Student: The target is the ribonuclease VapC from Mycobacteriaceae: MRCVDVNVLVYAHRADMPEHQAYRGLLEDLANAEEPLGLPDAVCSGFLRVMTNRRVFSVPSPAGEVWQAIDSLLTAPAVMRLRAGERHWSLFRRLVDEAGVTGNDIADAYLAAYAVENNATWLSADRGFSRFRGLRYRHPLD

The starting design is a 64-residue minibinder: QKKSPVKRKRERLEKLGKSTKFRFKGENKTPAAKNATEKERKKPALRLFYFEKGLYNEEIDKLI

A model of the two together, with the target as the first chain:
Amino acid sequence: MRCVDVNVLVYAHRADMPEHQAYRGLLEDLANAEEPLGLPDAVCSGFLRVMTNRRVFSVPSPAGEVWQAIDSLLTAPAVMRLRAGERHWSLFRRLVDEAGVTGNDIADAYLAAYAVENNATWLSADRGFSRFRGLRYRHPLD
Amino acid sequence: QKKSPVKRKRERLEKLGKSTKFRFKGENKTPAAKNATEKERKKPALRLFYFEKGLYNEEIDKLI
């Protein structure tokens, strides 16, 4: 199983992002592969938050457009919606404690716990995820 | 014989008469300018990075 971070979805859906065409092609390949693509609920929430935010984009995406993008992904053959399972909370706590993350970096541990719980490769443009022990992190374009 | 989760989902989609392939719909023009420079494309990415880290402020905007 592979899981994608919010930034992967944002780069694939916005032409004003660097490497947009590469991320668009990657996301299509992931969504059509034989290997499952896990899509955590928290990643979908973060995608909505970022795409609609005037602090990130001078012309934000309308929320309805972002929901349509999420719905389209959720119908894709390889895409599996992930909910936090029974182990997510204890994995989250361990990732926070072992990496010593604080403040806004705690959110990264929360997302990483989805990937660890599902034994998934975590694809993120944020190389800071390499700090988490037990996370199979890869940069999406590497 | 165990079928993969993806194969099971493809079979369900076929039974419902739905597409078994994901594609981005058409030429979705994002609001972004098609002729944006590399610097203009990097600015939203830097804002995203600092925003997710809780470091975004007016000083970061001056640097990008």

Where do they meet?

Tutor: The binder's first helix lies against the target loops around Glu34 and Pro77. A binder loop crosses the target helix bearing Arg24 and Glu28, and the third helix reaches from target Asp16 past Phe57 to Arg49 and Asp105. All structures and binding effects here come from computation, not measurement.

Student: With that design as the reference, what does serine in place of Asn28 do?

Tutor: Predicted binding is essentially unchanged. This loop asparagine has no lasting partner, whereas serine hydrogen-bonds to target His20 and Arg24. Binder Arg41 meanwhile loses contact with target Asp16, perhaps offsetting the gain. The reference stays.

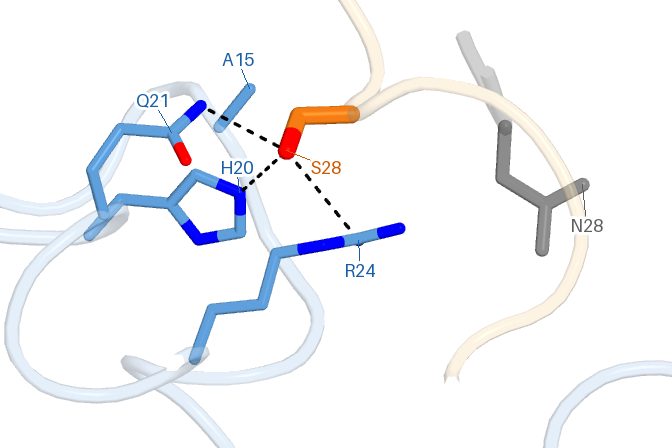
Serine (orange) in place of Asn28 (gray, overlaid on the new pose), near target His20 and Arg24 (blue). In every panel, a dashed line is a polar contact in that particular model; the text counts only contacts that most of the models share.

Student: What about valine, tryptophan, arginine and glutamate in place of Leu13, Arg41, Leu48 and Lys53, respectively?

Tutor: Predicted affinity falls, and the mutant cannot be placed reliably. In the reference's third helix, Leu48 rests on target Val50, and Lys53 pairs with target Asp105, Asp108 and Asp126. Charging a hydrophobic contact and facing acids with glutamate could both hurt, but neither is tested alone.

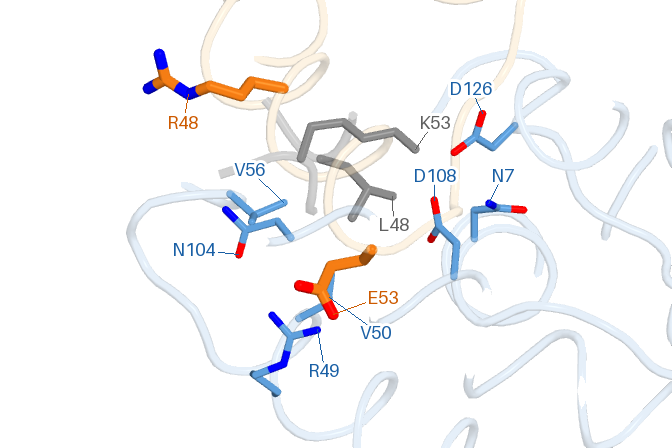
Glutamate and arginine in place of Lys53 and Leu48, overlaid on the earlier pose near target Val50, Asp108 and Asp126.

Student: And isoleucine in place of Pro44?

Tutor: Predicted affinity rises sharply. Proline, in the third helix, touches only target Phe57; isoleucine also reaches Asp16 and Met17. The larger hydrophobic side chain probably fills this patch better, and may steady the helix. The binder's loop contacts shift too, with Glu27 gaining a salt bridge to target Arg24. This mutant becomes the reference.

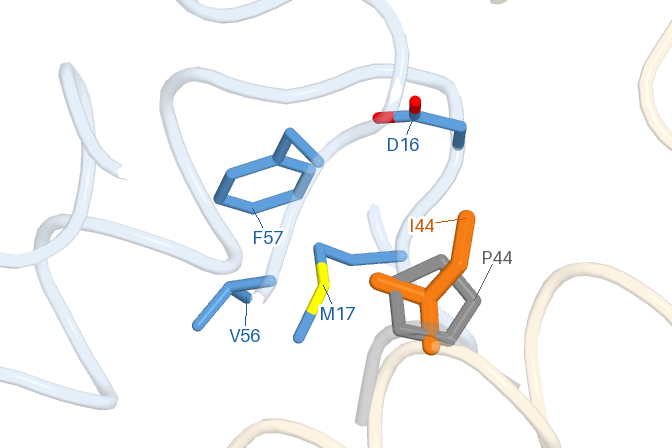
Isoleucine in place of Pro44, beside target Asp16, Met17 and Phe57.

Student: How about tryptophan in place of Arg10, isoleucine in place of Phe24, and valines in place of Arg41 and Ile44?

Tutor: This is a far poorer predicted binder, with no dependable pose. The mutations span the interface: Arg10 and Arg41 had bonded to the target backbone, Phe24 had covered target His13 and Leu27, and Ile44 had met target Met17 and Phe57. Their separate costs are unknown.

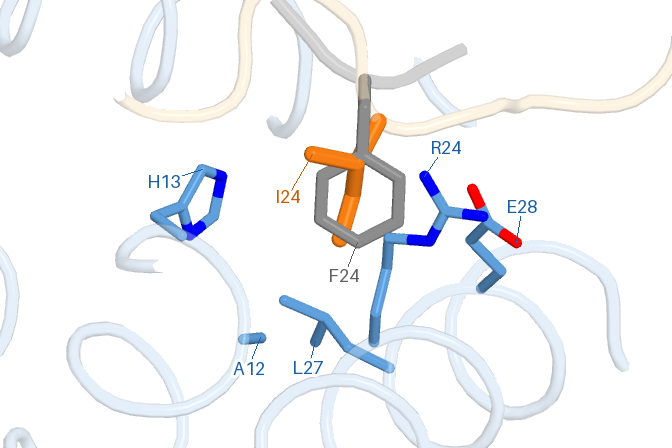
Isoleucine in place of Phe24, with target His13, Arg24, Leu27 and Glu28.

Student: What does asparagine in place of Glu52 do?

Tutor: Predicted binding is reduced. The third helix's salt bridge to target Arg49 becomes a hydrogen bond, suggesting that a shorter, neutral amide cannot match the carboxylate's attraction.

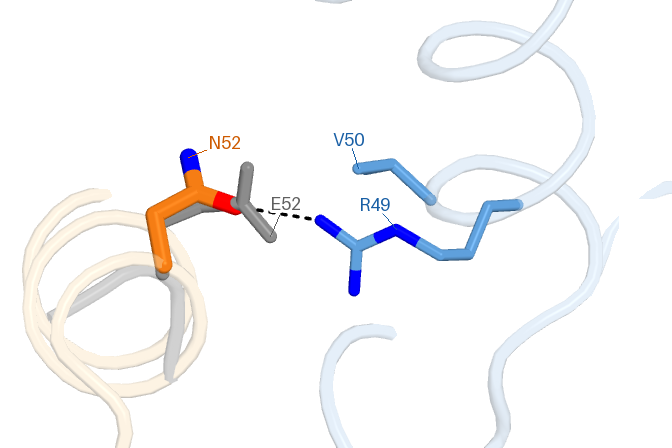
Asparagine in place of Glu52, near target Arg49 and Val50.

Student: And asparagines in place of Ala33 and Lys53?

Tutor: The mutant is predicted to bind more weakly. Ala33, in the second helix, sits against target Ala15 and Asp16, which asparagine only grazes. At position 53, the salt bridges to the target's aspartates disappear. Losing that positive charge is a plausible cause, though either mutation could contribute.

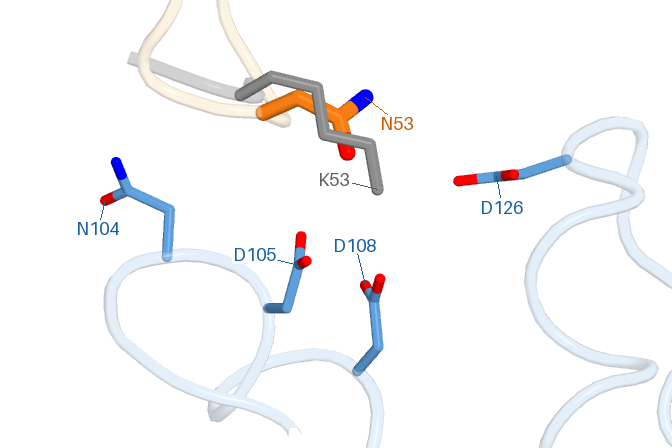
Asparagine in place of Lys53, with target Asp105, Asp108 and Asp126.

Student: What about leucine in place of Ala45?

Tutor: Predicted affinity falls. Both residues touch target Pro18 from the third helix, so the bulk finds no new partner. Other contacts come and go, with binder Arg41 leaving target Met17; leucine may be nudging the helix.

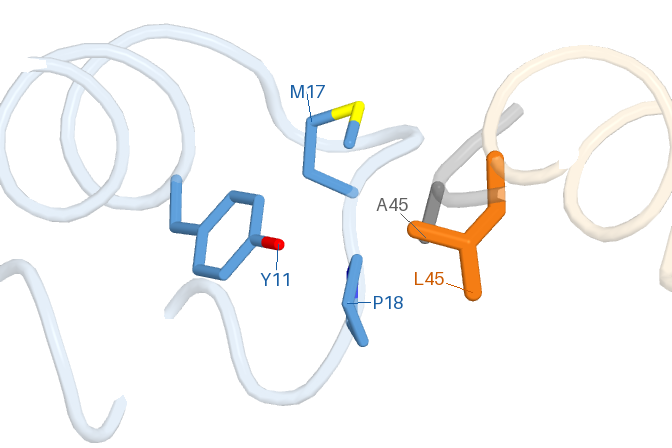
Leucine in place of Ala45, near target Met17 and Pro18.

Student: And valines in place of Phe24 and Ala33?

Tutor: Predicted binding is improved. In the loop, Val24 gives up target Ala12 but keeps the ring's other partners, and its backbone hydrogen-bonds to target Arg24 and Glu28. Val33 retains alanine's contacts and adds target Val59. A closer-fitting loop and extra hydrophobic contact may both help. Both valines enter the reference.

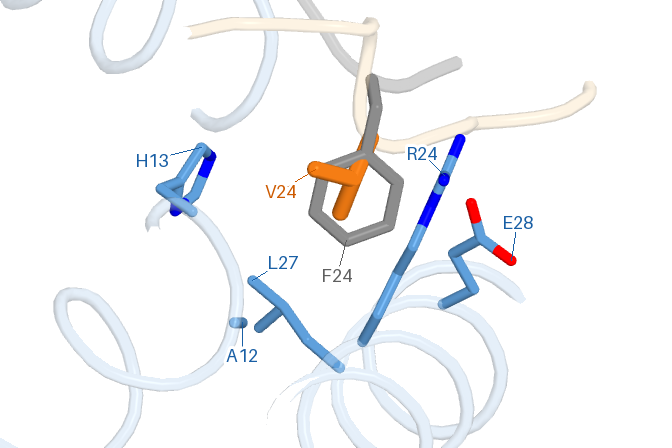
Valine in place of Phe24, with target Ala12, His13, Arg24 and Glu28.

Student: What of histidine, leucine, lysine and isoleucine in place of Lys21, Lys34, Arg41 and Phe51, respectively?

Tutor: That is a better predicted binder, and the new reference. Positions 21 and 34 remain at the fringe. Lys41 still lies along target Asp16, Met17 and Pro18, without arginine's hydrogen bond to target Ala15. In the same helix, Ile51 keeps target Val56 and trades Asn53 for Arg55. These contacts do not clearly explain the gain.

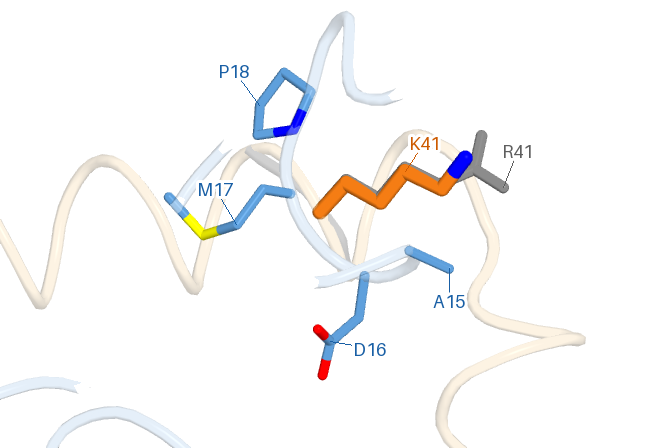
Lysine in place of Arg41, beside target Ala15 through Pro18.

Student: And tyrosine, phenylalanine, alanine and phenylalanine in place of His21, Gly26, Val33 and Ile51, respectively?

Tutor: Predicted binding is reduced. The loop's new rings do find partners, Tyr21 on target Asn32 and Phe26 on target Gln68 and Ala69, while Phe51 regains target Asn53. But Ala33 loses target Arg14, Ala15 and Val59, which may outweigh those additions.

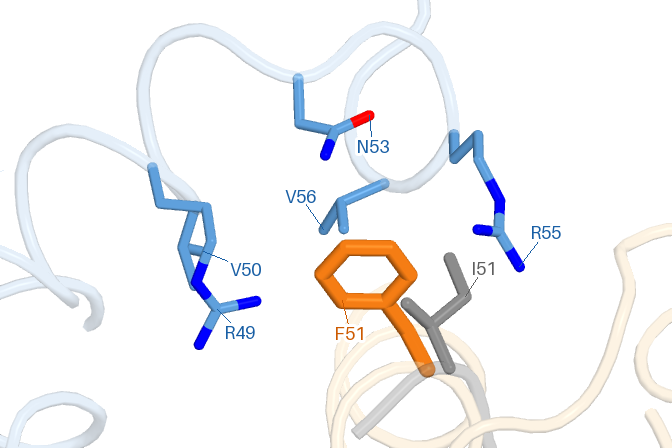
Phenylalanine in place of Ile51, near target Asn53, Arg55 and Val56.

Student: What does lysine in place of Arg23 do?

Tutor: Predicted affinity holds about level, so the reference stays. Both residues are positive and only skim target Glu28 and Ser72 from the loop, so little seems to be at stake.

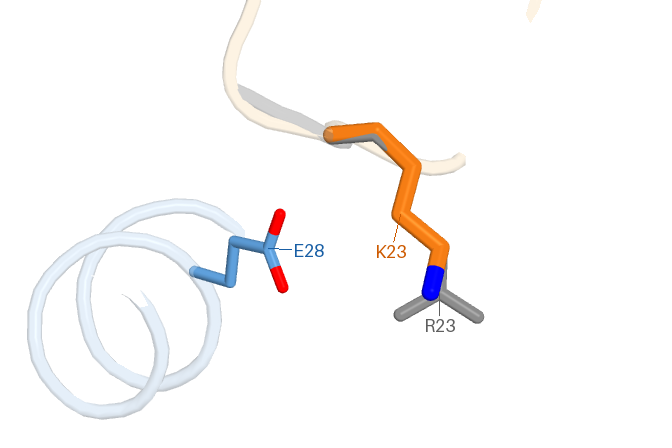
Lysine in place of Arg23, near target Glu28.

Student: How about glutamate, leucine, arginine and glutamine in place of Arg10, Phe22, Lys41 and Glu52, respectively?

Tutor: Predicted affinity falls steeply. Glu10 loses arginine's hold on target Asn32, Glu34 and Pro77, possibly repelled by Glu34, and nearby binder Val6 loses its contacts too. Leu22 no longer reaches target Glu28, and Gln52 forfeits the salt bridge to target Arg49. Arg41 regains its bond to target Ala15. The broken charge pairs are likely contributors.

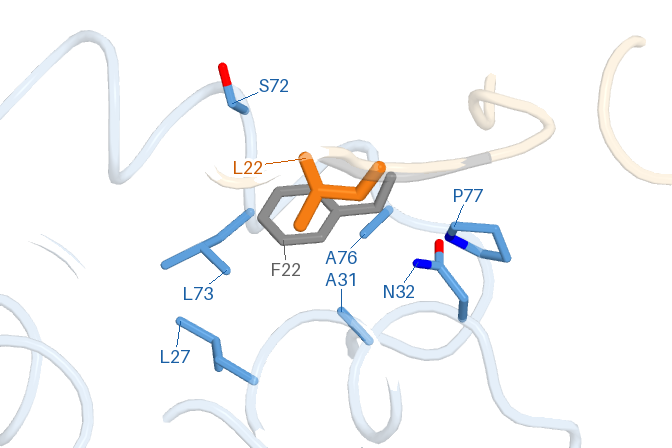
Leucine in place of Phe22, with target Ala31, Ser72, Leu73 and Ala76.

Student: And histidine in place of Lys41?

Tutor: It gives a poorer predicted binder. Histidine touches the same target stretch, Asp16 to Pro18, though some binder loop contacts vanish. Being mostly neutral, it may suit target Asp16 less well than lysine or arginine does.

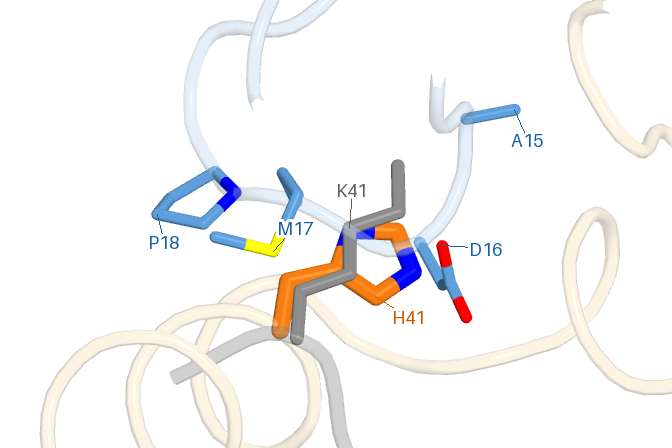
Histidine in place of Lys41, beside target Asp16, Met17 and Pro18.

Student: What about methionine, glutamine, tyrosine and histidine in place of Lys9, His21, Gly26 and Glu27, respectively?

Tutor: Predicted binding is greatly reduced, and no trustworthy pose emerges. In the reference, Lys9 of the first helix hydrogen-bonds to the backbone of target Leu74, Ala76 and Val79, which methionine's side chain cannot do. Replacing Glu27 also removes the acid paired with target Arg24. Positions 21 and 26 had little contact, but cannot be ruled out.

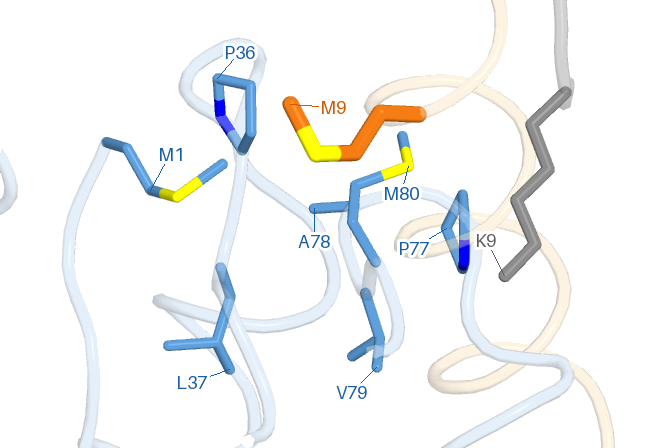
Methionine in place of Lys9, overlaid on the earlier pose near target Pro77 and Val79.

Student: And proline in place of Gly26 with isoleucine in place of Glu27?

Tutor: Predicted binding is about unchanged. Pro26 settles against target His20 and Arg24, formerly glutamate's polar partners. Ile27 meets target Met51, Glu65 and Val66, and bonds backbone to backbone with target His13. The new contacts seem to balance those lost, and the reference stays.

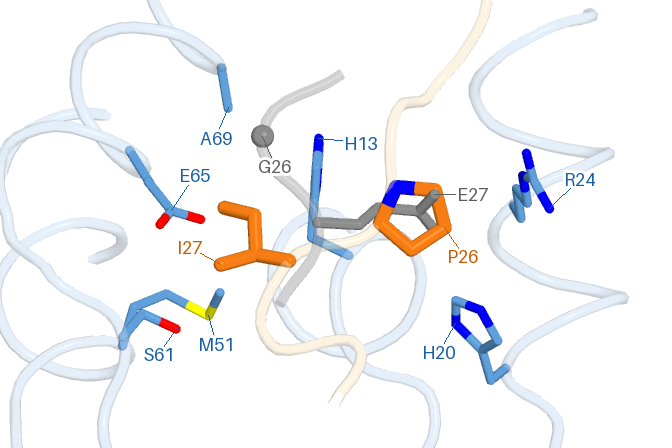
Proline and isoleucine in place of Gly26 and Glu27, with target His13, His20, Arg24 and Met51.

Student: What does glutamine in place of Val6 do?

Tutor: The mutant is predicted to bind more weakly. Glutamine keeps target Pro36 and Ala78 but exchanges Glu34 for Pro77. Along the same helix, Arg10 loses its salt bridge to target Glu34, and Leu13 leaves target Pro77. Compact, nonpolar valine probably seats this helix better.

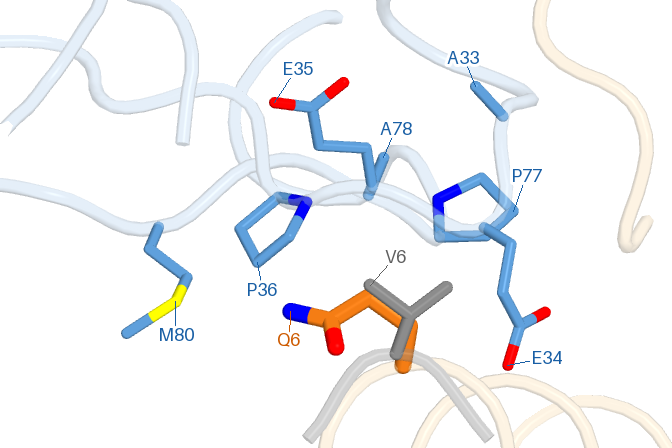
Glutamine in place of Val6, near target Glu34, Pro36, Pro77 and Ala78.

Student: Which design is best overall?

Tutor: The current reference, predicted to bind far more tightly than the start, with a confidently modelled interface. It carries forward His21, Val24, Val33, Leu34, Lys41, Ile44 and Ile51: QKKSPVKRKRERLEKLGKSTHFRVKGENKTPAVLNATEKEKKKIALRLFYIEKGLYNEEIDKLI

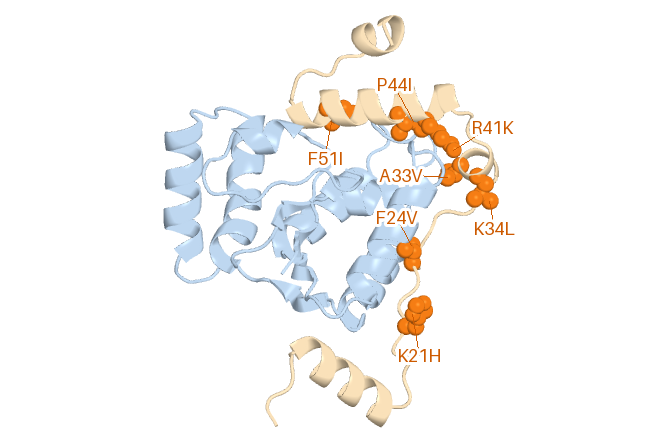
The final complex, with the target pale blue, the binder pale orange and the changed side chains as orange spheres.

Student: So what does this target want from a binder?

Tutor: The predictions favor hydrophobic contacts flanked by matched charges. The clearest gain is isoleucine at binder position 44, against target Met17 and Phe57. Single mutations also support compact Val6, small Ala45, positive Lys41 beside target Asp16, and acidic Glu52 facing target Arg49.

Contacts and grouped mutations suggest, less firmly, keeping Lys9 for the target backbone around Ala76, Arg10 for target Glu34, and Lys53 for the aspartate cluster, with nonpolar side chains at binder positions 22, 24, 33, 48 and 51. The loop tolerates some changes at 23 and 26 to 28. The predictions discourage neutralizing or reversing the helices' paired charges, adding bulk at 45, or putting a long polar side chain at 6.